Supplementary note: sequential mutation of a nanobody against a RelE/ParE family toxin

The target is a type II toxin-antitoxin system RelE/ParE family toxin from Coriobacteriales. Every structure and every binding outcome below is a computer prediction; nothing has been measured in the laboratory.

Target sequence: MAYSIQQTQGFSDQLEDTVDYILTTLHSPQAARSLLDAYEQTLRLIKQSPTWLPVDQAASARFDTVIYKVSVRSYLLRYWVDEASSTVHLISFRHQSRDYTTFMDHDAADEN
Starting nanobody, numbered sequentially along the chain as shown: EVQLVESGGGLVQAGGSLRLSCVASGIISDDNFYAWYRQPPGNERDWVATIFFDLRLRADSVKGRFTVSRDNAKNTLYLQMNSLEPEDTATYYCWDFDNDIWGQGTLVTVSS

Predicted structure:
């Protein structure tokens, strides 16, 4: 089964802001390279078996849809799966330390 | 040994556009981390944009104005610069992170 990947604007902005911080504030291209490698590997895993990865139980209950959560280095990537169109929608990419409240208040609202 | 050569710099009026090219002597690959950096006069090099697989990421300072792209058939990376401002005046470098190779740079001067 082949799934396509789609990114919300919020997801795209969060990933770009993350890499901008690593490169322009931390001056660490090694860390940016490492994060992007981990990100690409995670996308490959999602495309192979998107519903076999961990479910975010709290987010799924709050928004009445199955929301998946996977770690990419120190960040959490959240997505949901539209089986009718075989599409994975990437909706959140945030650092673990500030993730839950921001996701619930901001990122999931954009997806609806 | 791979070499990178930038071209397309020059003098342009504020609000104008330029397209920079970075030609590689070897094969350009999607899984390599390529970046554009710039060095304003008297300052250090700053990250501008990165291309890695389908990701095209930009520094916050150029978001909405610059676009990075790649033509693998021509072994060329591009930086499209629109809505140029005097603060964009710099020598622009392309960088192959994975091989740690820099081009020699191309000067862009934006006059008011």
């Amino acid at each position: 089964m082949a799934y396509s990947i789609q990114q919300t604007q919020g997801f795209s902005d969060q990933l770009e802001d993350t890499v901008d911080y690593i490169l322009t504030t931390l001056h660490s291209p090694q860390a940016a390279r490492s994060l992007l490698d981990a990100y690409e590997q995670t996308l490959r895993l999602i495309k192979q078996s998107p519903t076999w990865l961990p479910v975010d139980q709290a987010a799924s209950a709050r928004f009445d849809t199955v929301i998946y959560k996977v770690s990419v280095r120190s960040y959490l990537l959240r997505y949901w799966v539209d089986e009718a169109s075989s599409t994975v929608h990437l909706i959140s990419f945030r650092h673990q330390s500030r993730d839950y409240t921001t996701f619930m208040d901001h990122d999931a609202a954009d997806e609806n | 040994e791979v070499q990178l050569v930038e071209s397309g710099g020059g003098l342009v009026q504020a609000g104008g556009s330029l397209r920079l090219s970075c030609v590689a002597s070897g094969i350009i690959s999607d899984d390599n981390f390529y970046a554009w950096y710039r060095q304003p006069p008297g300052n250090e090099r700053d990250w501008v944009a990165t291309i890695f697989f389908d990701l095209r990421l930009r520094a916050d300072s150029v978001k909405g104005r610059f676009t990075v792209s790649r033509d693998n058939a021509k072994n060329t990376l591009y930086l499209q610069m629109n809505s140029l401002e005097p603060e964009d005046t710099a020598t622009y470098y392309c960088w192959d992170f994975d091989n740690d190779i820099w081009g020699q740079g191309t000067l862009v001067t934006v006059s008011s």

The first mutant, F33N/F52L/F53V, changes three aromatic residues of the starting nanobody, which serves as the first running best. F33, in CDR1, packs against R33 and L36 of the target. F52 and F53 are in CDR2: F52 covers target R33, L36, D37 and E40, while F53 rests on E40. The mutant is far less likely to bind, by the model, and the starting design stays as the running best. None of the three new side chains is placed with confidence, so there are no new contacts to read. A likely reason is the combined loss of aromatic surface, though the trial cannot say which mutation matters most.

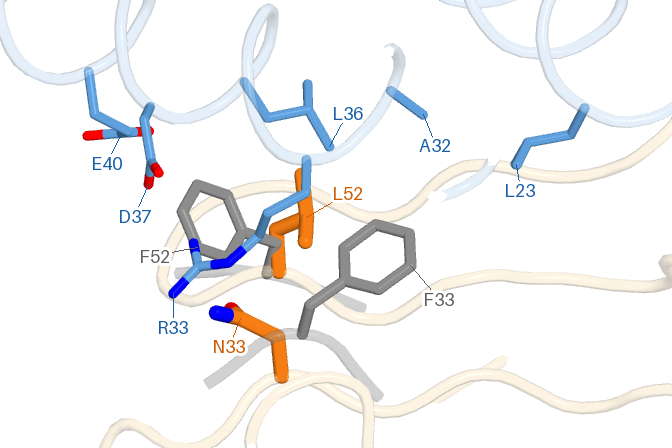
F52L and F33N laid onto the earlier design's pose, near target residues L23, A32, R33, L36, D37 and E40, with old side chains gray, new ones orange and the target blue. Throughout, dashed lines are the polar contacts of just the one model drawn; a bond that most other predictions lack is treated as absent in the text.

The next mutant is F97A. F97 sits in CDR3 and packs on P29, Q30 and R33 of the target. Replacing it brings a large predicted loss, and the running best is kept. The model does not settle on a reliable position for A97. Alanine offers very little surface, so it probably leaves this patch poorly covered.

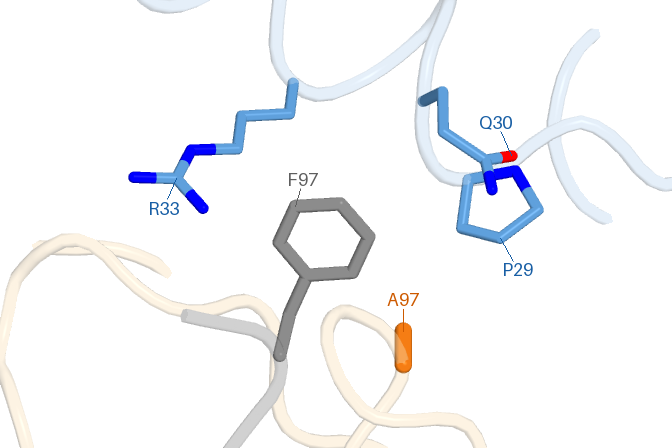
F97A, with target residues P29, Q30 and R33.

The same CDR3 position is then given a different side chain, F97L, again in place of the phenylalanine that covers target P29, Q30 and R33. Predicted binding is improved, and F97L is carried forward as the new running best. L97 still packs on P29 and R33 but no longer on Q30. Leucine is smaller than phenylalanine yet still greasy, and may suit the space better while keeping much of the cover that alanine lacks.

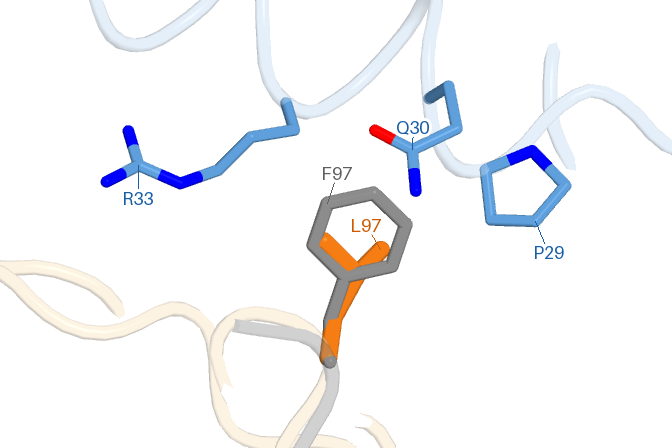
F97L, with target residues P29, Q30 and R33.

D98E acts on the neighbouring CDR3 residue. D98 forms a salt bridge with R33 of the target, and glutamate carries the same negative charge on a side chain one carbon longer. The mutation is expected to hurt, and the running best is unchanged. E98 keeps the salt bridge and also packs on R33, while W47 gains a contact with target T24. The listed contacts therefore do not explain the loss; the extra length may simply fit less well.

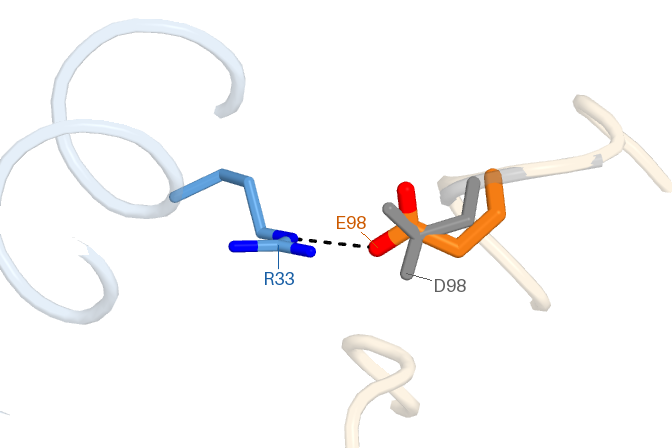
D98E, with target residue R33.

D31T/L57F/D98G spreads its mutations over all three loops. D31, in CDR1, makes a hydrogen bond to target R33 through its backbone; L57, in CDR2, packs on E16, V19 and L36; D98 holds its salt bridge with R33. Together the mutations give a large predicted loss, and none is carried forward. No new side chain has a trustworthy placement. Glycine cannot supply the negative charge of D98, which may contribute, but the three effects cannot be separated.

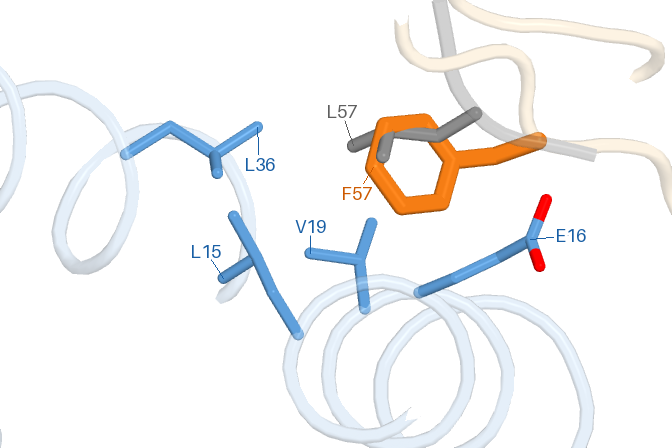
L57F, with target residues L15, E16, V19 and L36.

D98N returns to the salt bridge with target R33, this time keeping the approximate size of the side chain while removing its charge. By the model, this mutant is much less likely to bind, so D98 remains. N98 makes a hydrogen bond to R33 in place of the salt bridge, and F52 loses its contact with target E40. The likely reason is that a neutral partner does not make up for the lost charge pairing.

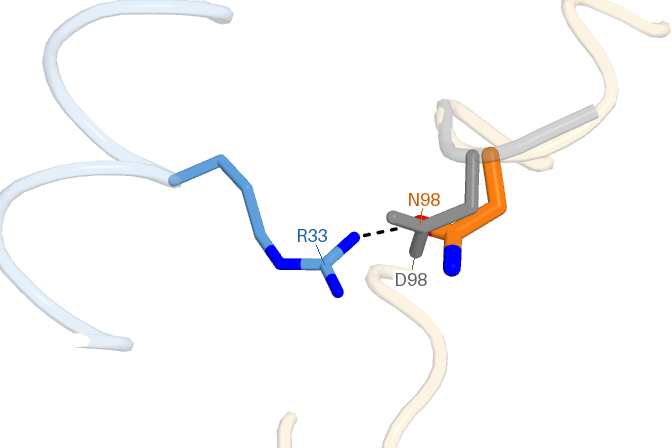
D98N, with target residue R33.

Y34L/F53L/L57F combines one CDR1 mutation with two in CDR2. Y34 has no steady contact with the target, F53 packs on E40, and L57 packs on E16, V19 and L36. This mutant shows a predicted gain, and all three mutations join F97L in the new running best. L53 still rests on E40, and F57 adds L15 to the target residues already covered by L57. Elsewhere, L97 gains Q30, while F33 loses L36, W47 loses V19 and F52 loses E40. The wider reach of F57 is a plausible source of the gain, but the three mutations were not tested apart.

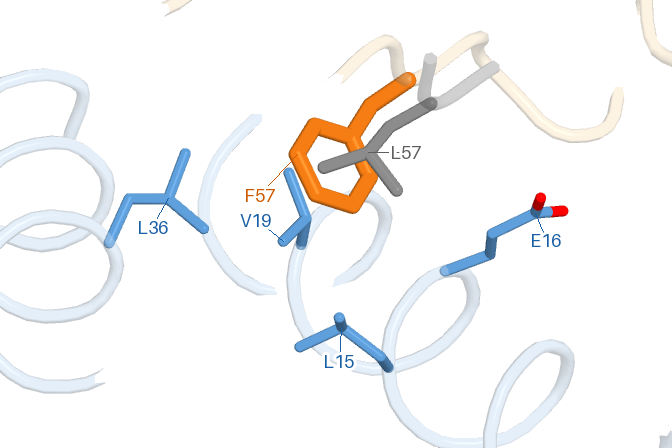
L57F, with target residues L15, E16, V19 and L36.

F52W/L53I/L55D alters three CDR2 residues. In the running best, F52 packs on target R33, L36 and D37, L53 on E40, and L55 on Y39. The mutant is expected to hurt binding badly, and the running best stands. W52 and I53 keep the contacts of the residues they replace, but D55 gives up Y39 for a hydrogen bond to Q7. The backbone hydrogen bond from D60 to target D20 and the salt bridge from K63 to D13 also disappear. Swapping a greasy side chain for a charged one at 55 is a reasonable suspect, though not an isolated one.

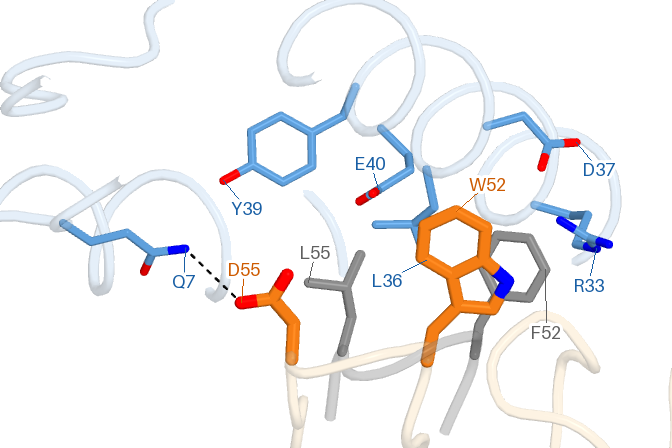
F52W and L55D, with target residues Q7, R33, L36, D37, Y39 and E40.

D54G removes a charged side chain from CDR2. D54 has no steady contact with the target. Predicted binding is essentially unchanged, and the running best keeps D54. G54 makes no steady contact either, which fits a position that contributes little directly.

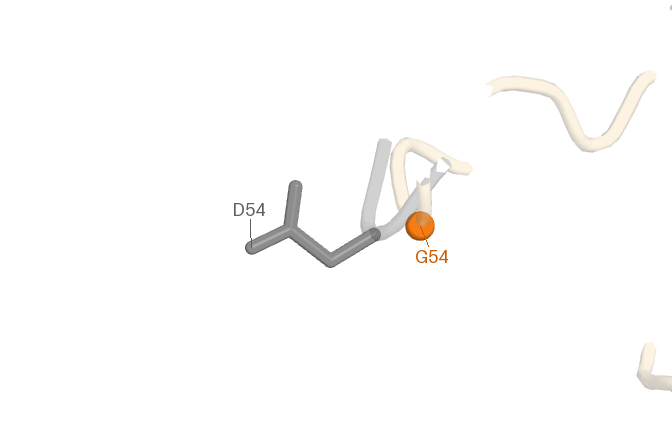
D54G, with no target residue close enough to be drawn.

F57T tests position 57 in CDR2 by itself. F57 packs on L15, E16, V19 and L36 of the target, and threonine is both smaller and more polar. The result is a large predicted loss, and F57 stays. T57 holds on to E16 and V19 only. Around it, L55 trades Y39 for L15, L97 loses Q30, F33 gains L36, and the negative charge of D60 comes close to that of target D20. The loss of broad, greasy cover at 57 is the most likely cause.

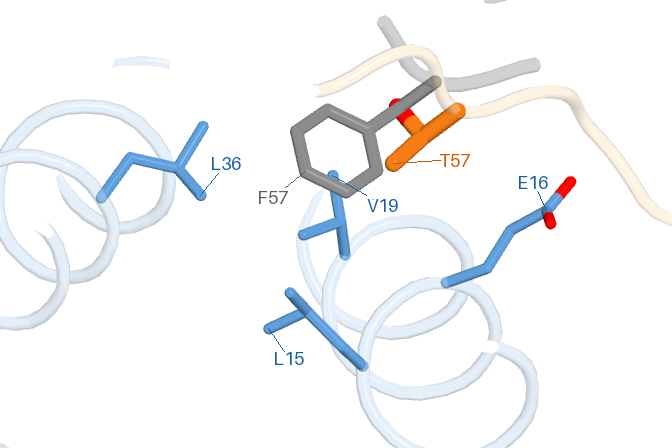
F57T, with target residues L15, E16, V19 and L36.

F33E puts a negative charge into CDR1, where F33 packs on A32 and R33 of the target. One might hope for a charge pairing with R33, but predicted binding is sharply reduced and the mutation is not kept. The model gives E33 no dependable position. Losing the aromatic surface probably costs more than the new charge returns.

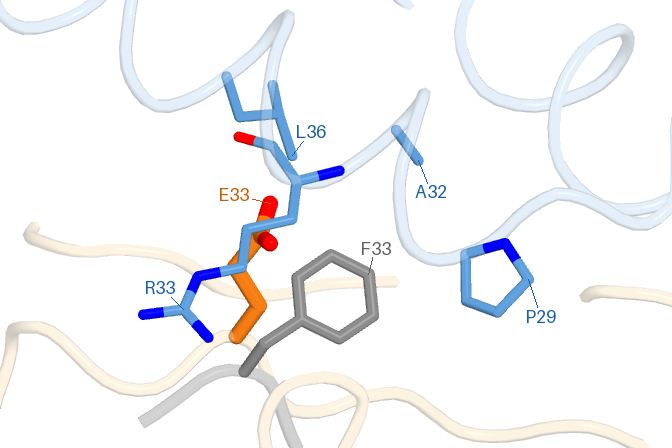
F33E, with target residues P29, A32, R33 and L36.

T50F enlarges a CDR2 side chain that only grazes target L23. This mutant is far less likely to bind, by the model, and T50 is retained. F50 does pack on L23, and W47 gains hydrogen bonds to D20 and T24, but D60 exchanges its backbone hydrogen bond to D20 for a close approach of like charges. The added bulk may disturb its surroundings; the new contacts alone would not have suggested so large a loss.

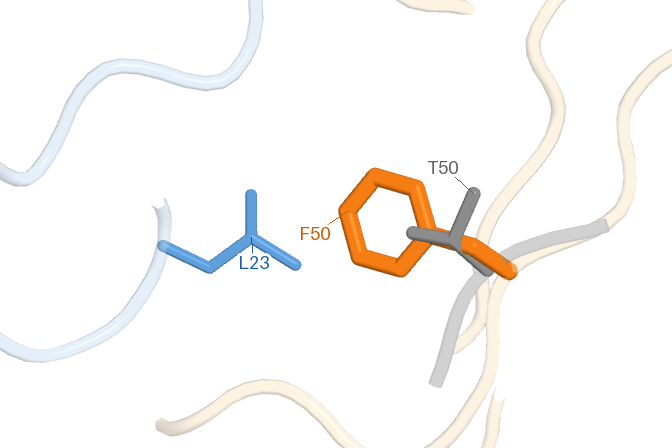
T50F, with target residue L23.

F52G/R58Q/L97I joins two CDR2 mutations to one in CDR3. F52 packs on target R33, L36 and D37, R58 makes only slight contact with D20, and L97 packs on P29 and Q30. The prediction is a large loss, and the running best is unaltered. No replacement side chain is confidently placed. Glycine removes all the aromatic surface at 52, a probable contributor, but the shares of R58Q and L97I remain unknown.

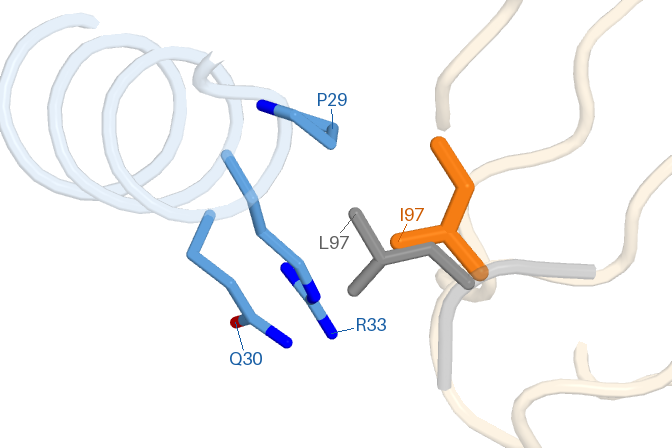
L97I laid onto the earlier design's pose, with target residues P29, Q30 and R33.

F33E/F52Y/L55W keeps aromatic character at 52, adds it at 55 and places a charge at 33. The residues replaced pack on A32 and R33 (F33), on R33, L36 and D37 (F52), and on Y39 (L55) of the target. Predicted binding is much reduced, and none of the three is adopted. Y52 keeps its packing and adds a hydrogen bond to D37, while W55 reaches L15, L36, Y39 and E40, with a hydrogen bond to E40. Yet E33 touches only P29, L53 loses E40, F57 loses L15, and D60 loses its backbone hydrogen bond to D20. F33E also fares badly alone, so it may well weigh here, whatever the other two do.

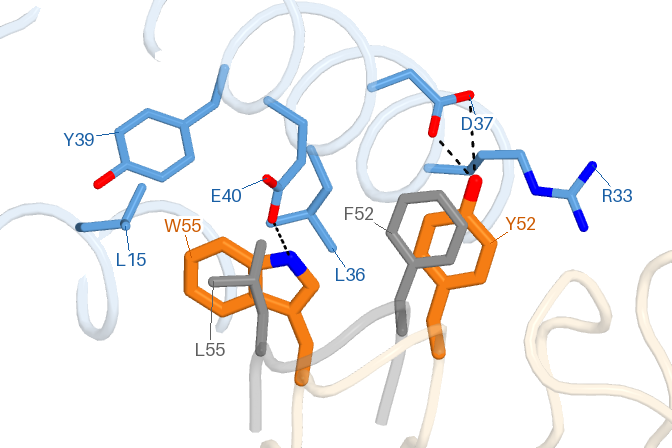
F52Y and L55W, with target residues L15, R33, L36, D37, Y39 and E40.

F52W/F57M/L97F brings back the original phenylalanine at 97 and changes two CDR2 aromatics. F52 packs on target R33, L36 and D37, F57 on L15, E16, V19 and L36, and L97 on P29 and Q30. The mutant is expected to be worse, though not drastically so, and the running best holds. W52 gains E40 but loses R33, M57 loses L36, and F97 regains R33. The backbone hydrogen bond from D31 to R33 is also lost. Methionine lacks the aromatic ring of F57, which may matter, but the trial does not isolate it.

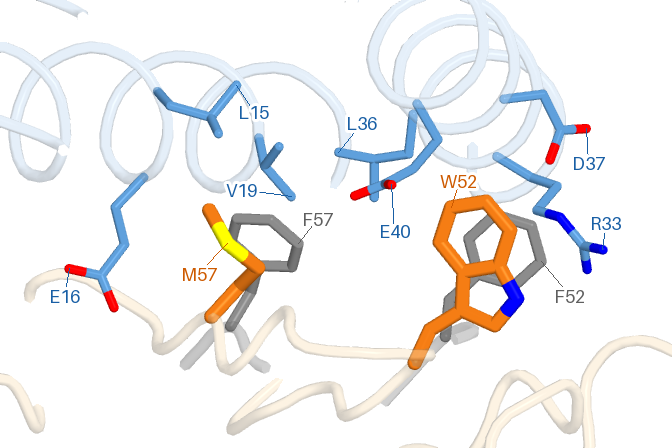
F57M and F52W, with target residues L15, E16, V19, R33, L36, D37 and E40.

A59L enlarges a small CDR2 residue that lies at the edge of target D20 and T24. Predicted binding is level with the running best, which is left as it was. L59 touches the same two residues just as lightly, and W47 picks up T24. The extra greasy surface seems to find little to cover.

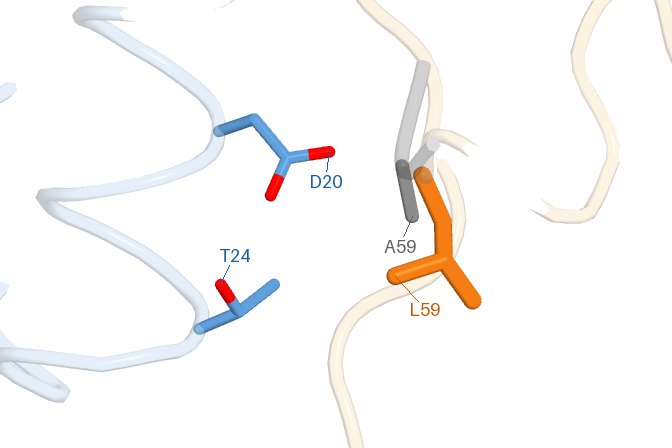
A59L, with target residues D20 and T24.

T50F/F57Y/L97T changes two CDR2 residues and one in CDR3. T50 skims L23 of the target, F57 packs on L15, E16, V19 and L36, and L97 on P29 and Q30. The model predicts a large loss, and all three are dropped. The new side chains have no reliable placement. T50F is also harmful alone, so it is a likely contributor; the parts played by F57Y and L97T stay open.

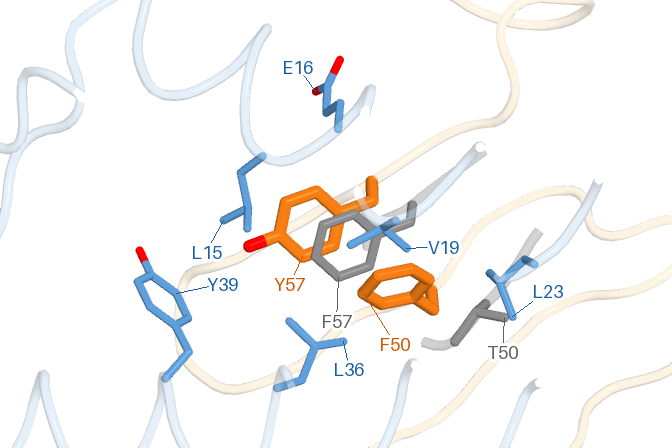
F57Y and T50F, with target residues L15, E16, V19, L23, L36 and Y39.

F52L/F57Y/R58L lies entirely within CDR2. F52 packs on target R33, L36 and D37, F57 on L15, E16, V19 and L36, and R58 brushes D20. Predicted binding is again far lower, and the running best is kept. None of the new side chains is positioned with confidence. Less aromatic surface at 52 and a polar hydroxyl at 57 could both contribute, but neither is isolated.

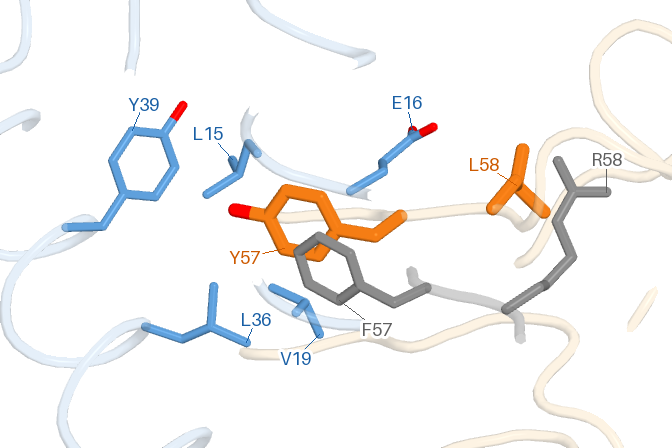
F57Y and R58L, with target residues L15, E16, V19, L36 and Y39.

The overall best is therefore the starting nanobody with Y34L, F53L, L57F and F97L, which is predicted to bind far better than the start.

Best design: EVQLVESGGGLVQAGGSLRLSCVASGIISDDNFLAWYRQPPGNERDWVATIFLDLRFRADSVKGRFTVSRDNAKNTLYLQMNSLEPEDTATYYCWDLDNDIWGQGTLVTVSS

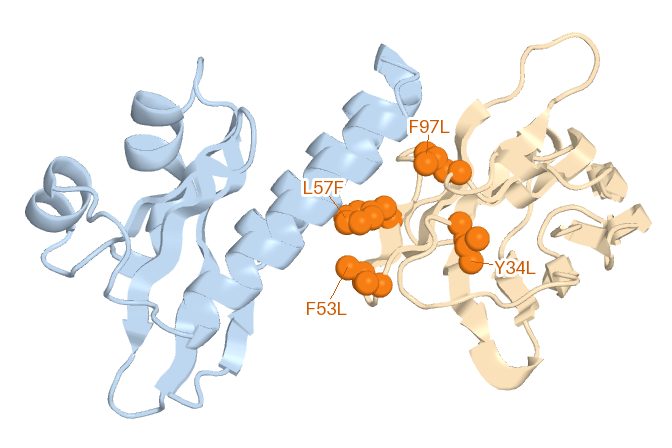
The whole final complex, with the target pale blue, the binder pale orange and the side chains that differ from the start shown as orange spheres.

This target presents a helical surface where greasy patches lie among charged residues, and the predictions favor a binder that answers both. At 57, they favor a large, greasy aromatic side chain over L15, E16, V19 and L36: threonine fails alone, while methionine and tyrosine appear only in losing combinations. At 97, they favor leucine over phenylalanine and reject alanine against P29; isoleucine and threonine were tried only alongside other mutations. At 33, phenylalanine is preferred to glutamate beside A32 and R33. At 52, phenylalanine is the safest choice over R33, L36 and D37, since every combination replacing it does worse, but no change there was tested alone.

At 98, aspartate is favored for its charge pairing with R33: both the longer glutamate and the neutral asparagine lose. K63, with its salt bridge to D13 and E16, and W95, packed on P29, look worth keeping but were never varied. Leucine at 55 covers Y39, and its replacements lose only in company. The predictions advise against bulk at 50, and suggest that 54 and 59 have little to offer, at least for the single changes tried. Above all, an added contact is not a reliable sign of better predicted binding: several mutants gain contacts and still lose.